# Fitting a nanobody to protein-L-isoaspartate O-methyltransferase

How can a binder cover exposed hydrophobic side chains without stranding the charged ones beside them? This largely helical site on protein-L-isoaspartate O-methyltransferase from Hyphomicrobiales mixes leucine, valine and phenylalanine with glutamate and arginine, which need polar partners when shielded from water.

Target sequence: MTPDPDRERLAEFLVRLRGEPHLAPAVFNAVESVPRRLFLPAGIDDPYEDRTAPIACGETMPGALAAVRIVAALEPEPEQRILEIGTGSGYVTALLARIVGHVTTFERYRRLLKAAAQRFRDLGISNVTPIFEDGRDGFASGSPYHRIVIHTAFPAPPKQFLEQLGVHASLICAIGPGDGEQMLVRLRKVGSRFEREDLGPVRYQPIAFGKADVL

Starting nanobody: EVQLLESGGGEVQPGGSLRLSCAASGFTISDWITSWYRQAPGKQREWVSVIFFLGITAYAESVKGRFTISRDNAKNTLYLQMSSLRAEDTAVYYCAKFPFGSQIKSGSAFGYWGQGTLVTVKP

In silico complex, binder last:
């Protein structure tokens, strides 16, 4: 058991989360049960500062509050099936896995996915399917999904993912130019159409094709 | 029906101790985030302590090291053990089922409070 400064920092972070509007109790449970330090590079002093952190392969991960806000905006519920594009360090994946029935997650960098998968094993997370692919076409054989979260930017709402949403489902992605600021949006399926809610500005990388680094 | 009933308040000398209880009914206390708040005369209600789902606890700076939050799941009861009491700790103490104002259902009273128990620390 790890007694010391990270437990106090986690307690302080959980207290700060009480100020977030509409944060469901399940999100608090997920944050309490998923130690963020496991997902960060060595040398980070406070794992719960809300600051983007570098990870392998020249990628970054969101700050602690930003990650929680993404999870909360998905409105995750037990027994849901989620598709995630861009596993990254696996922190958001792990938070979702503590709440929902299953997460299928795609990562185009082999090194990132391998490290994330090990973290899931270390935490006893068994409801995640990690897939080493770019994920650009979604995963039709696992559709429909209750939630889709995509950590990359698109110039317009991505039809290929919207077609894989089930009834009363939603998708979060960034919409905007690849070389500038985008809007993080939630698209809710309402009958045959989608309602858009803007969640705030972000600077995501545009979606990239193919496996990275080698093949 | 959800109900929270605080007890254990009273008068105490400085440096003394009290244990407050909050009996819960209509819900299972361990399935929720539960907190203690207090309100001194003429002041706004302030947070004192919280216990989270897996037992992580946190305290307001003014009570750290002197107060301990705990729960007894068999009795469905939340506790606040208070020690080294000071005049500044005089207040009505409340327990709450939901952690935050963003879940306000009954307006300004946070709909999920108990009635409170008065703690008076004599000067």
């Amino acid at each position: 058991m790890t007694p010391d400064p990270d437990r106090e920092r986690l307690a302080e972070f959980l207290v700060r989360l009480r100020g977030e509007p509409h944060l469901a109790p399940a999100v608090f449970n997920a944050v309490e049960s998923v130690p963020r330090r496991l997902f960060l590079p060595a040398g980070i002093d406070d794992p719960y500062e809300d600051r983007t952190a570098p990870i392998a392969c020249g990628e970054t991960m969101p700050g602690a509050l930003a990650a929680v806000r993404i999870v909360a905006a998905l409105e995750p519920e037990p027994e849901q099936r989620i598709l995630e594009i861009g596993t990254g360090s696996g922190y958001v994946t792990a938070l979702l896995a503590r709440i929902v029935g299953h997460v299928t997650t795609f990562e185009r960098y082999r090194r990132l996915l391998k490290a994330a998968a090990q973290r899931f094993r270390d935490l006893g997370i068994s409801n995640v399917t990690p897939i080493f692919e770019d994920g650009r076409d979604g995963f039709a054989s696992g559709s429909p999904y209750h939630r889709i979260v995509i950590h990359t930017a698109f110039p317009a709402p991505p039809k290929q993912f919207l077609e894989q949403l089930g009834v009363h489902a939603s998708l979060i992605c960034a919409i905007g130019p690849g070389d500038g600021e985008q809007m993080l949006v939630r698209l809710r399926k309402v009958g045959s159409r989608f309602e858009r809610e803007d969640l705030g500005p972000v600077r995501y990388q545009p979606i990239a094709f193919g496996k990275a680094d080698v093949l | 029906e959800v109900q929270l009933l605080e007890s254990g308040g009273g008068e105490v000398q400085p440096g003394g101790s009290l244990r407050l209880s909050c009996a819960a009914s209509g819900f299972t206390i361990s399935d929720w985030i539960t907190s203690w708040y207090r309100q001194a005369p003429g002041k706004q209600r302030e947070w004192v302590s919280v216990i989270f789902f897996l037992g992580i606890t946190a305290y307001a700076e003014s009570v750290k090291g002197r107060f301990t939050i705990s729960r007894d799941n068999a009795k469905n009861t939340l506790y606040l053990q208070m020690s080294s009491l000071r005049a500044e700790d005089t207040a009505v103490y409340y327990c709450a089922k939901f952690p935050f104002g963003s879940q306000i259902k009954s307006g300004s009273a946070f709909g999920y409070w108990g009635q409170g128990t008065l703690v008076t620390v004599k000067p």

Numbering is sequential along each chain rather than by an antibody scheme. Every structure and outcome here is computed, and none is measured.

Initially, the binder's CDR2 loop lies against target residues including Leu14, Val15, Phe28 and Glu32, while CDR1 and CDR3 also reach Phe28. Each trial edits the working design, the best so far, and is compared with it.

## Trial 1

Q: What follows from F53Q/S102T/K105R, spanning CDR2 and CDR3?

A: The variant is a better predicted binder and becomes the working design. Phe53 rests on target Pro25, Phe28 and Asn29. Gln53 leaves Phe28 but keeps Asn29 and hydrogen-bonds to the Pro25 backbone, which may suit this partly polar spot. Binder residue 102 only grazes the target and 105 makes no lasting contact, but no edit can be credited alone.

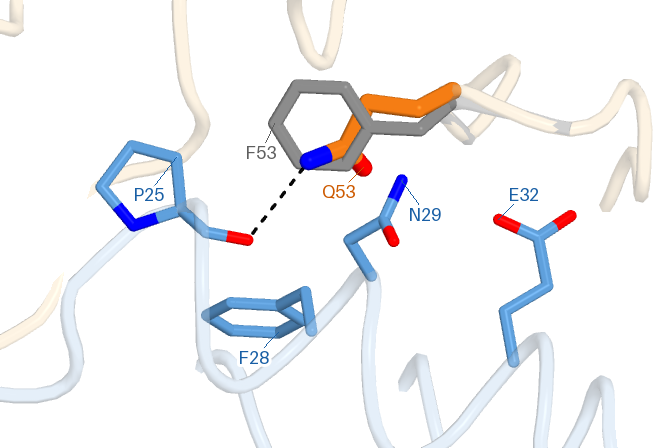
F53Q beside target Pro25, Phe28, Asn29 and Glu32, with the old side chain gray, the new orange and target residues blue. Here and below, any dashes link polar atoms that lie close in one sampled model; some don't hold up in repeat predictions, and the text doesn't count them.

## Trial 2

Q: How does F52N/T102V fare?

A: It is strongly disfavored by the calculation, which finds no reliable binding arrangement. In CDR2, Phe52 covers target Leu14, Val15 and Phe28. A small polar amide is probably a poor substitute there, though the peripheral T102V may contribute.

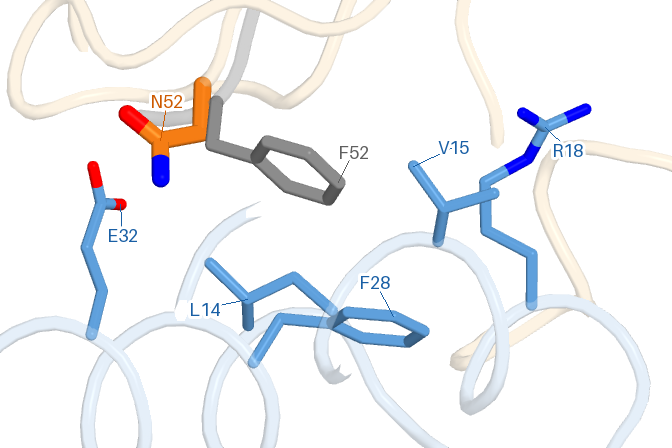
F52N laid onto the earlier pose, near target Leu14, Val15 and Phe28.

## Trial 3

Q: What happens when F52M/F98L trades aromatic rings for flexible hydrophobic chains?

A: The predicted effect is negative. The nanobody sits differently, with Met52 keeping target Leu14 but exchanging Val15 and Phe28 for Arg7, Leu10, Ala11 and Glu32. In CDR3, Leu98 loses target Pro25 and Phe28 and merely brushes Val15. Hydrophobicity alone seems insufficient for this pair.

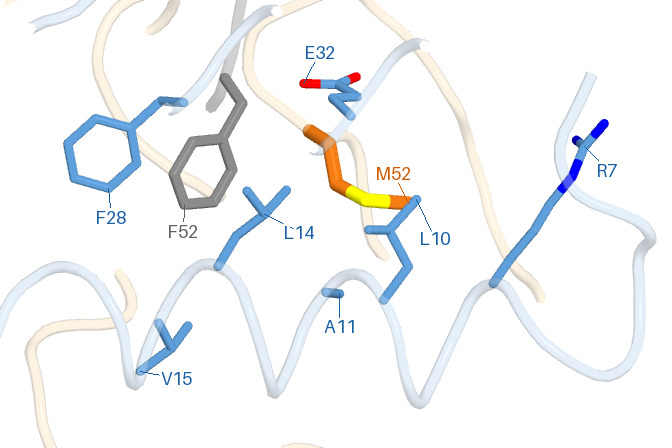
F52M with target Arg7, Leu10, Leu14, Val15 and Phe28.

## Trial 4

Q: Where does I33M/L54W/T102A stand?

A: It scores far below the working design and cannot be placed with confidence. Beforehand, CDR1's Ile33 meets target Phe28, CDR2's Leu54 meets target Glu32 and Ser33, and Thr102 is marginal. The longer methionine or bulkier tryptophan may fit badly.

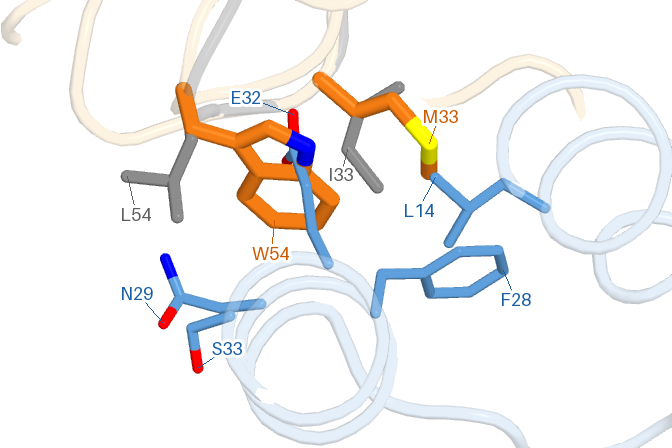
L54W and I33M laid onto the earlier pose, near target Phe28, Glu32 and Ser33.

## Trial 5

Q: What does shortening a CDR3 side chain with I104A do?

A: It is expected to enhance affinity and is carried forward. Neither Ile104 nor Ala104 touches the target consistently, so contacts do not explain the gain.

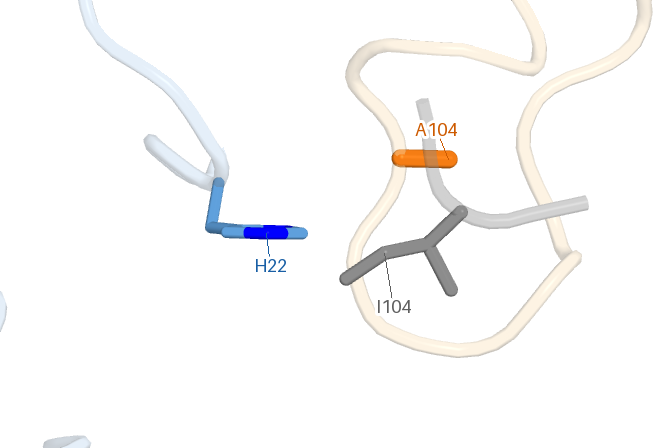
I104A with target His22.

## Trial 6

Q: How does F52R/Q53F/F98R compare?

A: This is a much poorer predicted binder, with no dependable pose. Arginines replace the rings that cover target Leu14, Val15 and Phe28, and burying charge there is probably costly. Gln53's side-chain hydrogen bond to target Pro25 is also removed.

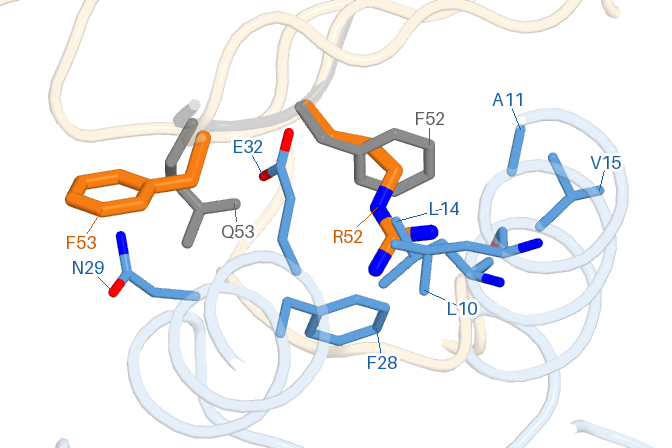
Q53F and F52R laid onto the earlier pose, near target Leu14, Val15, Phe28 and Asn29.

## Trial 7

Q: What is the effect of D31L/L54K, in CDR1 and CDR2?

A: The predicted effect is strongly negative. Binder residue 31 skims target Pro25 either way. Lys54 preserves the backbone hydrogen bond to target Glu32 but loses Ser33, and the nearby opposite charge brings no evident rescue. Binder Phe98 leaves target Phe28, while binder Phe100 gains target Pro25. These modest changes hardly explain so large a drop.

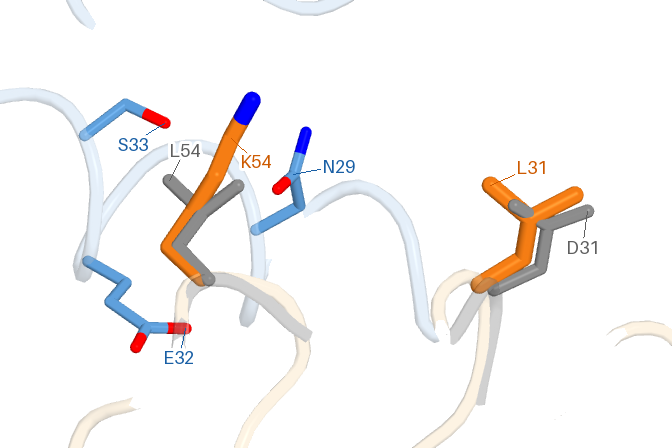
L54K and D31L with target Asn29, Glu32 and Ser33.

## Trial 8

Q: How does the design respond to P99W in CDR3?

A: The variant scores below the working design. Neither residue holds a steady target contact. Proline restricts the backbone, so it may help position its binder neighbors Phe98 and Phe100.

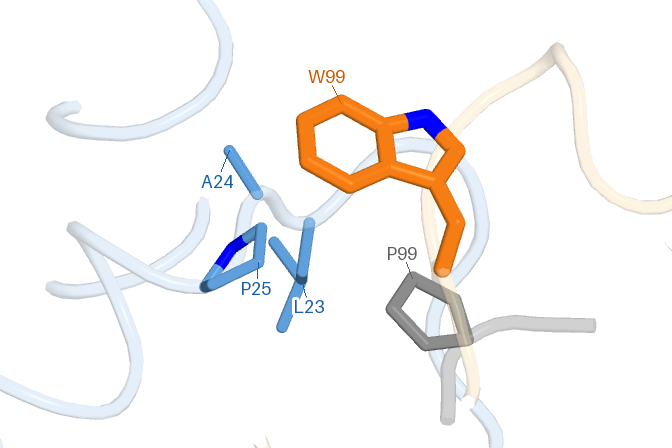
P99W with target Leu23, Ala24 and Pro25.

## Trial 9

Q: What comes of S35G in CDR1?

A: It is expected to reduce affinity. Position 35 has no persistent target contact in either form, suggesting an indirect effect, perhaps through flexibility. Binder Tyr37 gains a hydrogen bond to target Arg18, but Gln53 and Phe98 lose their packing against target Asn29 and Phe28, respectively.

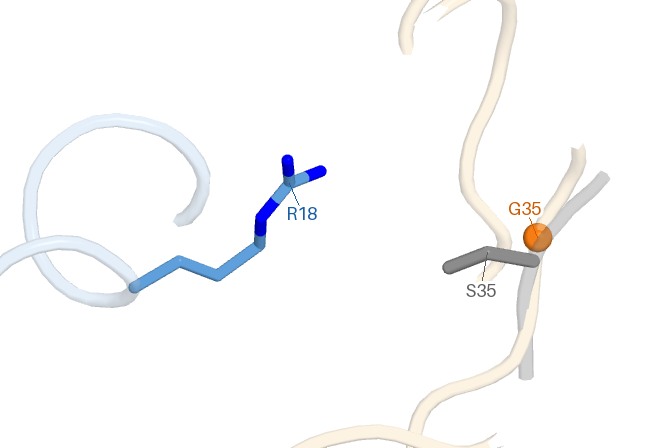
S35G with target Arg18.

## Trial 10

Q: How is I33W/Q103D judged?

A: The calculation heavily disfavors it and yields no trustworthy pose. Tryptophan may crowd the spot where Ile33 meets target Phe28. In CDR3, Gln103 lightly touches target Arg18, Glu20 and His22, so aspartate could be repelled by Glu20. Either edit could be responsible.

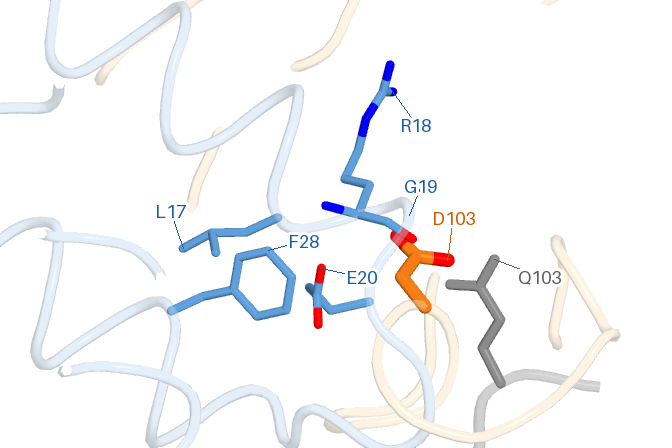
Q103D laid onto the earlier pose, near target Arg18, Gly19 and Glu20.

## Trial 11

Q: What about F98L/Q103D?

A: The result is a poorer predicted binder. Leu98 lies against target Arg18 instead of Phe28, and Asp103 loses glutamine's faint contacts. Target Arg18 also parts from the binder's framework Trp47 and hydrogen-bonds to its Tyr37. As in trial 3, leucine fails to hold target Phe28, a plausible cost that is not isolated here.

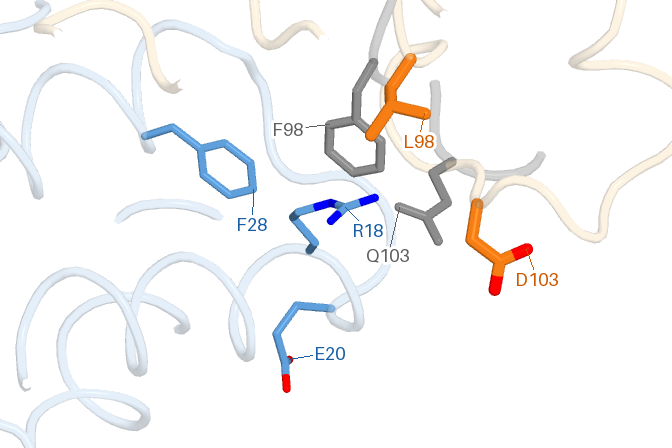
F98L and Q103D with target Arg18, Glu20 and Phe28.

## Trial 12

Q: What results from F52R/L54N/F98E?

A: Affinity is expected to fall sharply, and the binder's placement is uncertain. Charges replace both rings against target Phe28, while asparagine replaces the leucine against target Glu32 and Ser33. As in trial 6, lost hydrophobic cover is a likely cause.

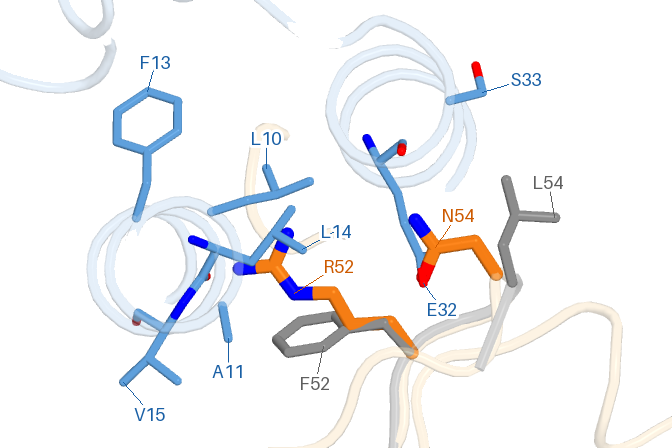
F52R and L54N laid onto the earlier pose, near target Leu14, Val15, Glu32 and Ser33.

## Trial 13

Q: How does Q53F/I56L, wholly within CDR2, perform?

A: It is disfavored by the calculation. Phe53 regains target Phe28 but cannot make glutamine's hydrogen bond to Pro25. Leu56 keeps target Arg7, Leu10, Ala11 and Glu32 but loses Leu14, perhaps because it branches differently. The pose shifts, and binder Trp32 separates from target Pro25.

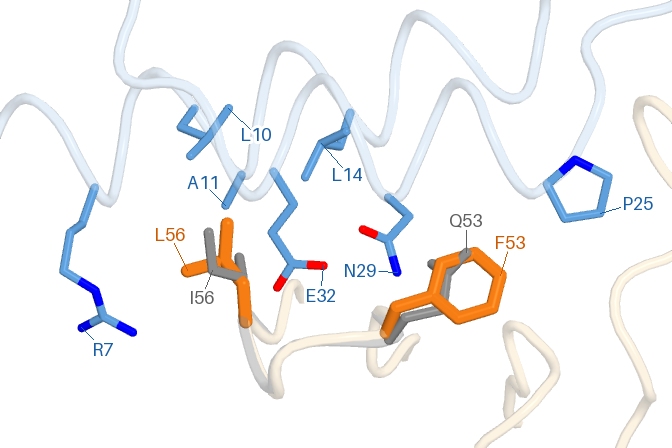
I56L and Q53F with target Leu10, Leu14, Pro25 and Glu32.

## Trial 14

Q: Where does another CDR2 pair, V50D/I56R, land?

A: It scores far below the working design, without a convincing pose. Val50 sits at the fringe of target Val15 and Arg18, while Ile56 nestles against target Leu10, Ala11 and Leu14. The cost of stripping water from the new charges probably outweighs any salt bridges.

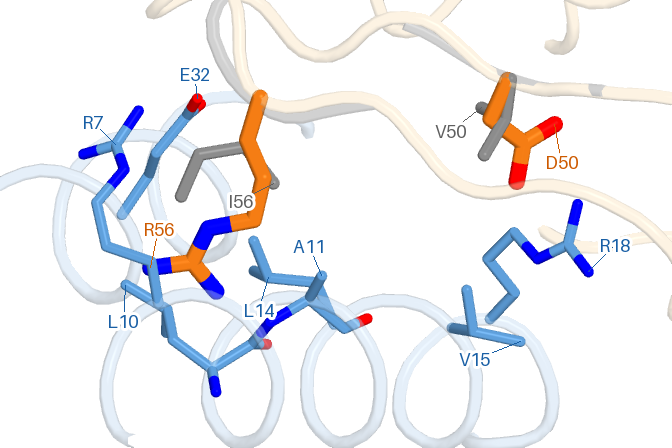
I56R and V50D laid onto the earlier pose, near target Leu10, Leu14, Val15 and Arg18.

## Trial 15

Q: What does F98W/T102S do in CDR3?

A: The predicted effect is positive, and both edits enter the working design. Trp98 keeps target Phe28 and extends to Val15 and Arg18, while binder residue 102 has no stable contact before or after. Binder Trp47 releases target Arg18, which now hydrogen-bonds to the backbone of binder Pro99, and Phe100 adds target Leu23 and Ala24. The larger ring is the likelier cause, though it is not tested alone.

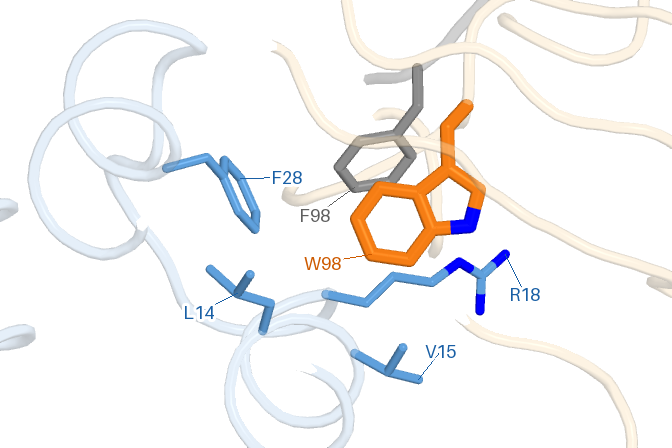
F98W with target Leu14, Val15, Arg18 and Phe28.

## Trial 16

Q: How does W32I/P99R, in CDR1 and CDR3, turn out?

A: It gives a far poorer predicted binder. Ile32 loses tryptophan's contact with target Pro25, and Arg99 lacks proline's backbone hydrogen bond to target Arg18. Trp98 also loses target Val15, and Phe100 loses target Arg18 and Phe28. This fits a loop-shaping role for proline, although W32I may share the blame.

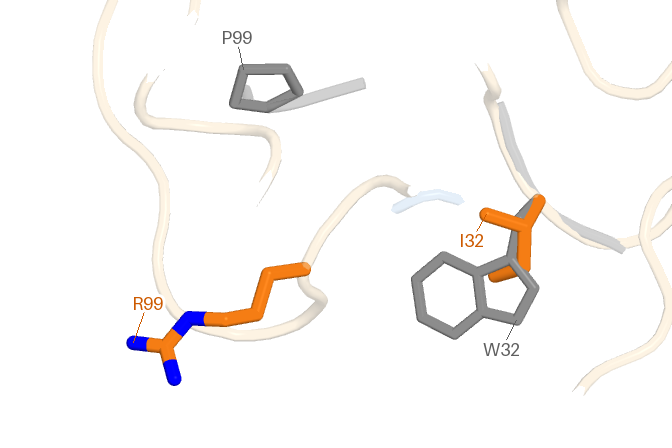
P99R and W32I, with the old binder laid onto the new pose.

## Trial 17

Q: What follows from F100G/A104I in CDR3?

A: The pair is expected to reduce affinity. Phe100 spreads over target Arg18, Leu23, Ala24, Pro25 and Phe28, whereas glycine scarcely reaches Leu23. Ala104 by now rests against target Arg18, and Ile104 does not. Binder Trp47 returns to that arginine, but Pro99 and Gly101 lose their backbone hydrogen bonds to it, and Trp98 leaves target Val15. The loop seems to loosen as a unit.

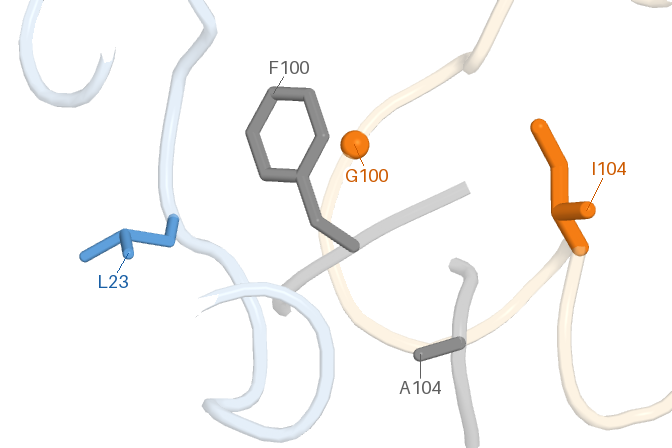
F100G and A104I near target Leu23, with the old binder laid onto the new pose.

## What this target wants

The best design comes from trial 15: EVQLLESGGGEVQPGGSLRLSCAASGFTISDWITSWYRQAPGKQREWVSVIFQLGITAYAESVKGRFTISRDNAKNTLYLQMSSLRAEDTAVYYCAKWPFGSQARSGSAFGYWGQGTLVTVKP

It carries F53Q/F98W/I104A/K105R, with position 102 back at serine, and is a far better predicted binder than the start, with a confidently modelled interface.

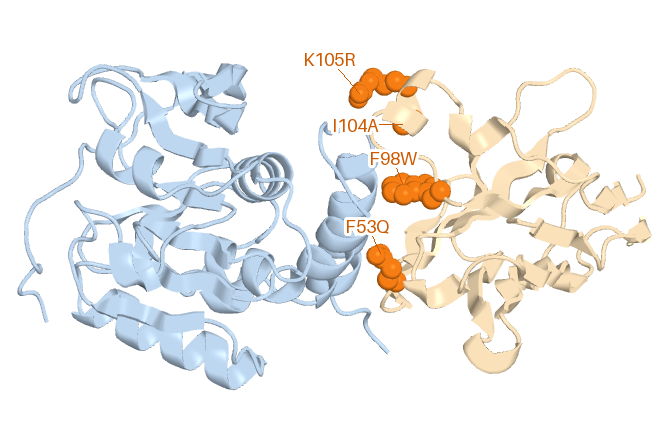
The final complex, with the target pale blue, the binder pale orange and side chains that differ from the start as orange spheres.

The predictions favor aromatic cover for target Leu14, Val15 and Phe28, shared among binder Phe52, Trp98 and Phe100. Branched Ile33 and Ile56 flank these rings, and Trp32 rests on target Pro25.

Around that core, they favor hydrogen bonds that involve backbone. The binder's backbone from Gln53 to Ile56 engages target Glu32, with Leu54 packed alongside. The backbones of Pro99 and Gly101 engage target Arg18, beside a small Ala104. The polar side chains of Gln53 and Arg105 reach the target backbone at Pro25 and Gly19, respectively.

The predictions disfavor glycine at binder position 35 and tryptophan in place of Pro99. With less certainty about each position, since the edits come in groups, they also argue against charge at 50, 52, 54, 56 or 98, larger side chains at 33 or 54, and removing the rings at 32, 52, 98 or 100.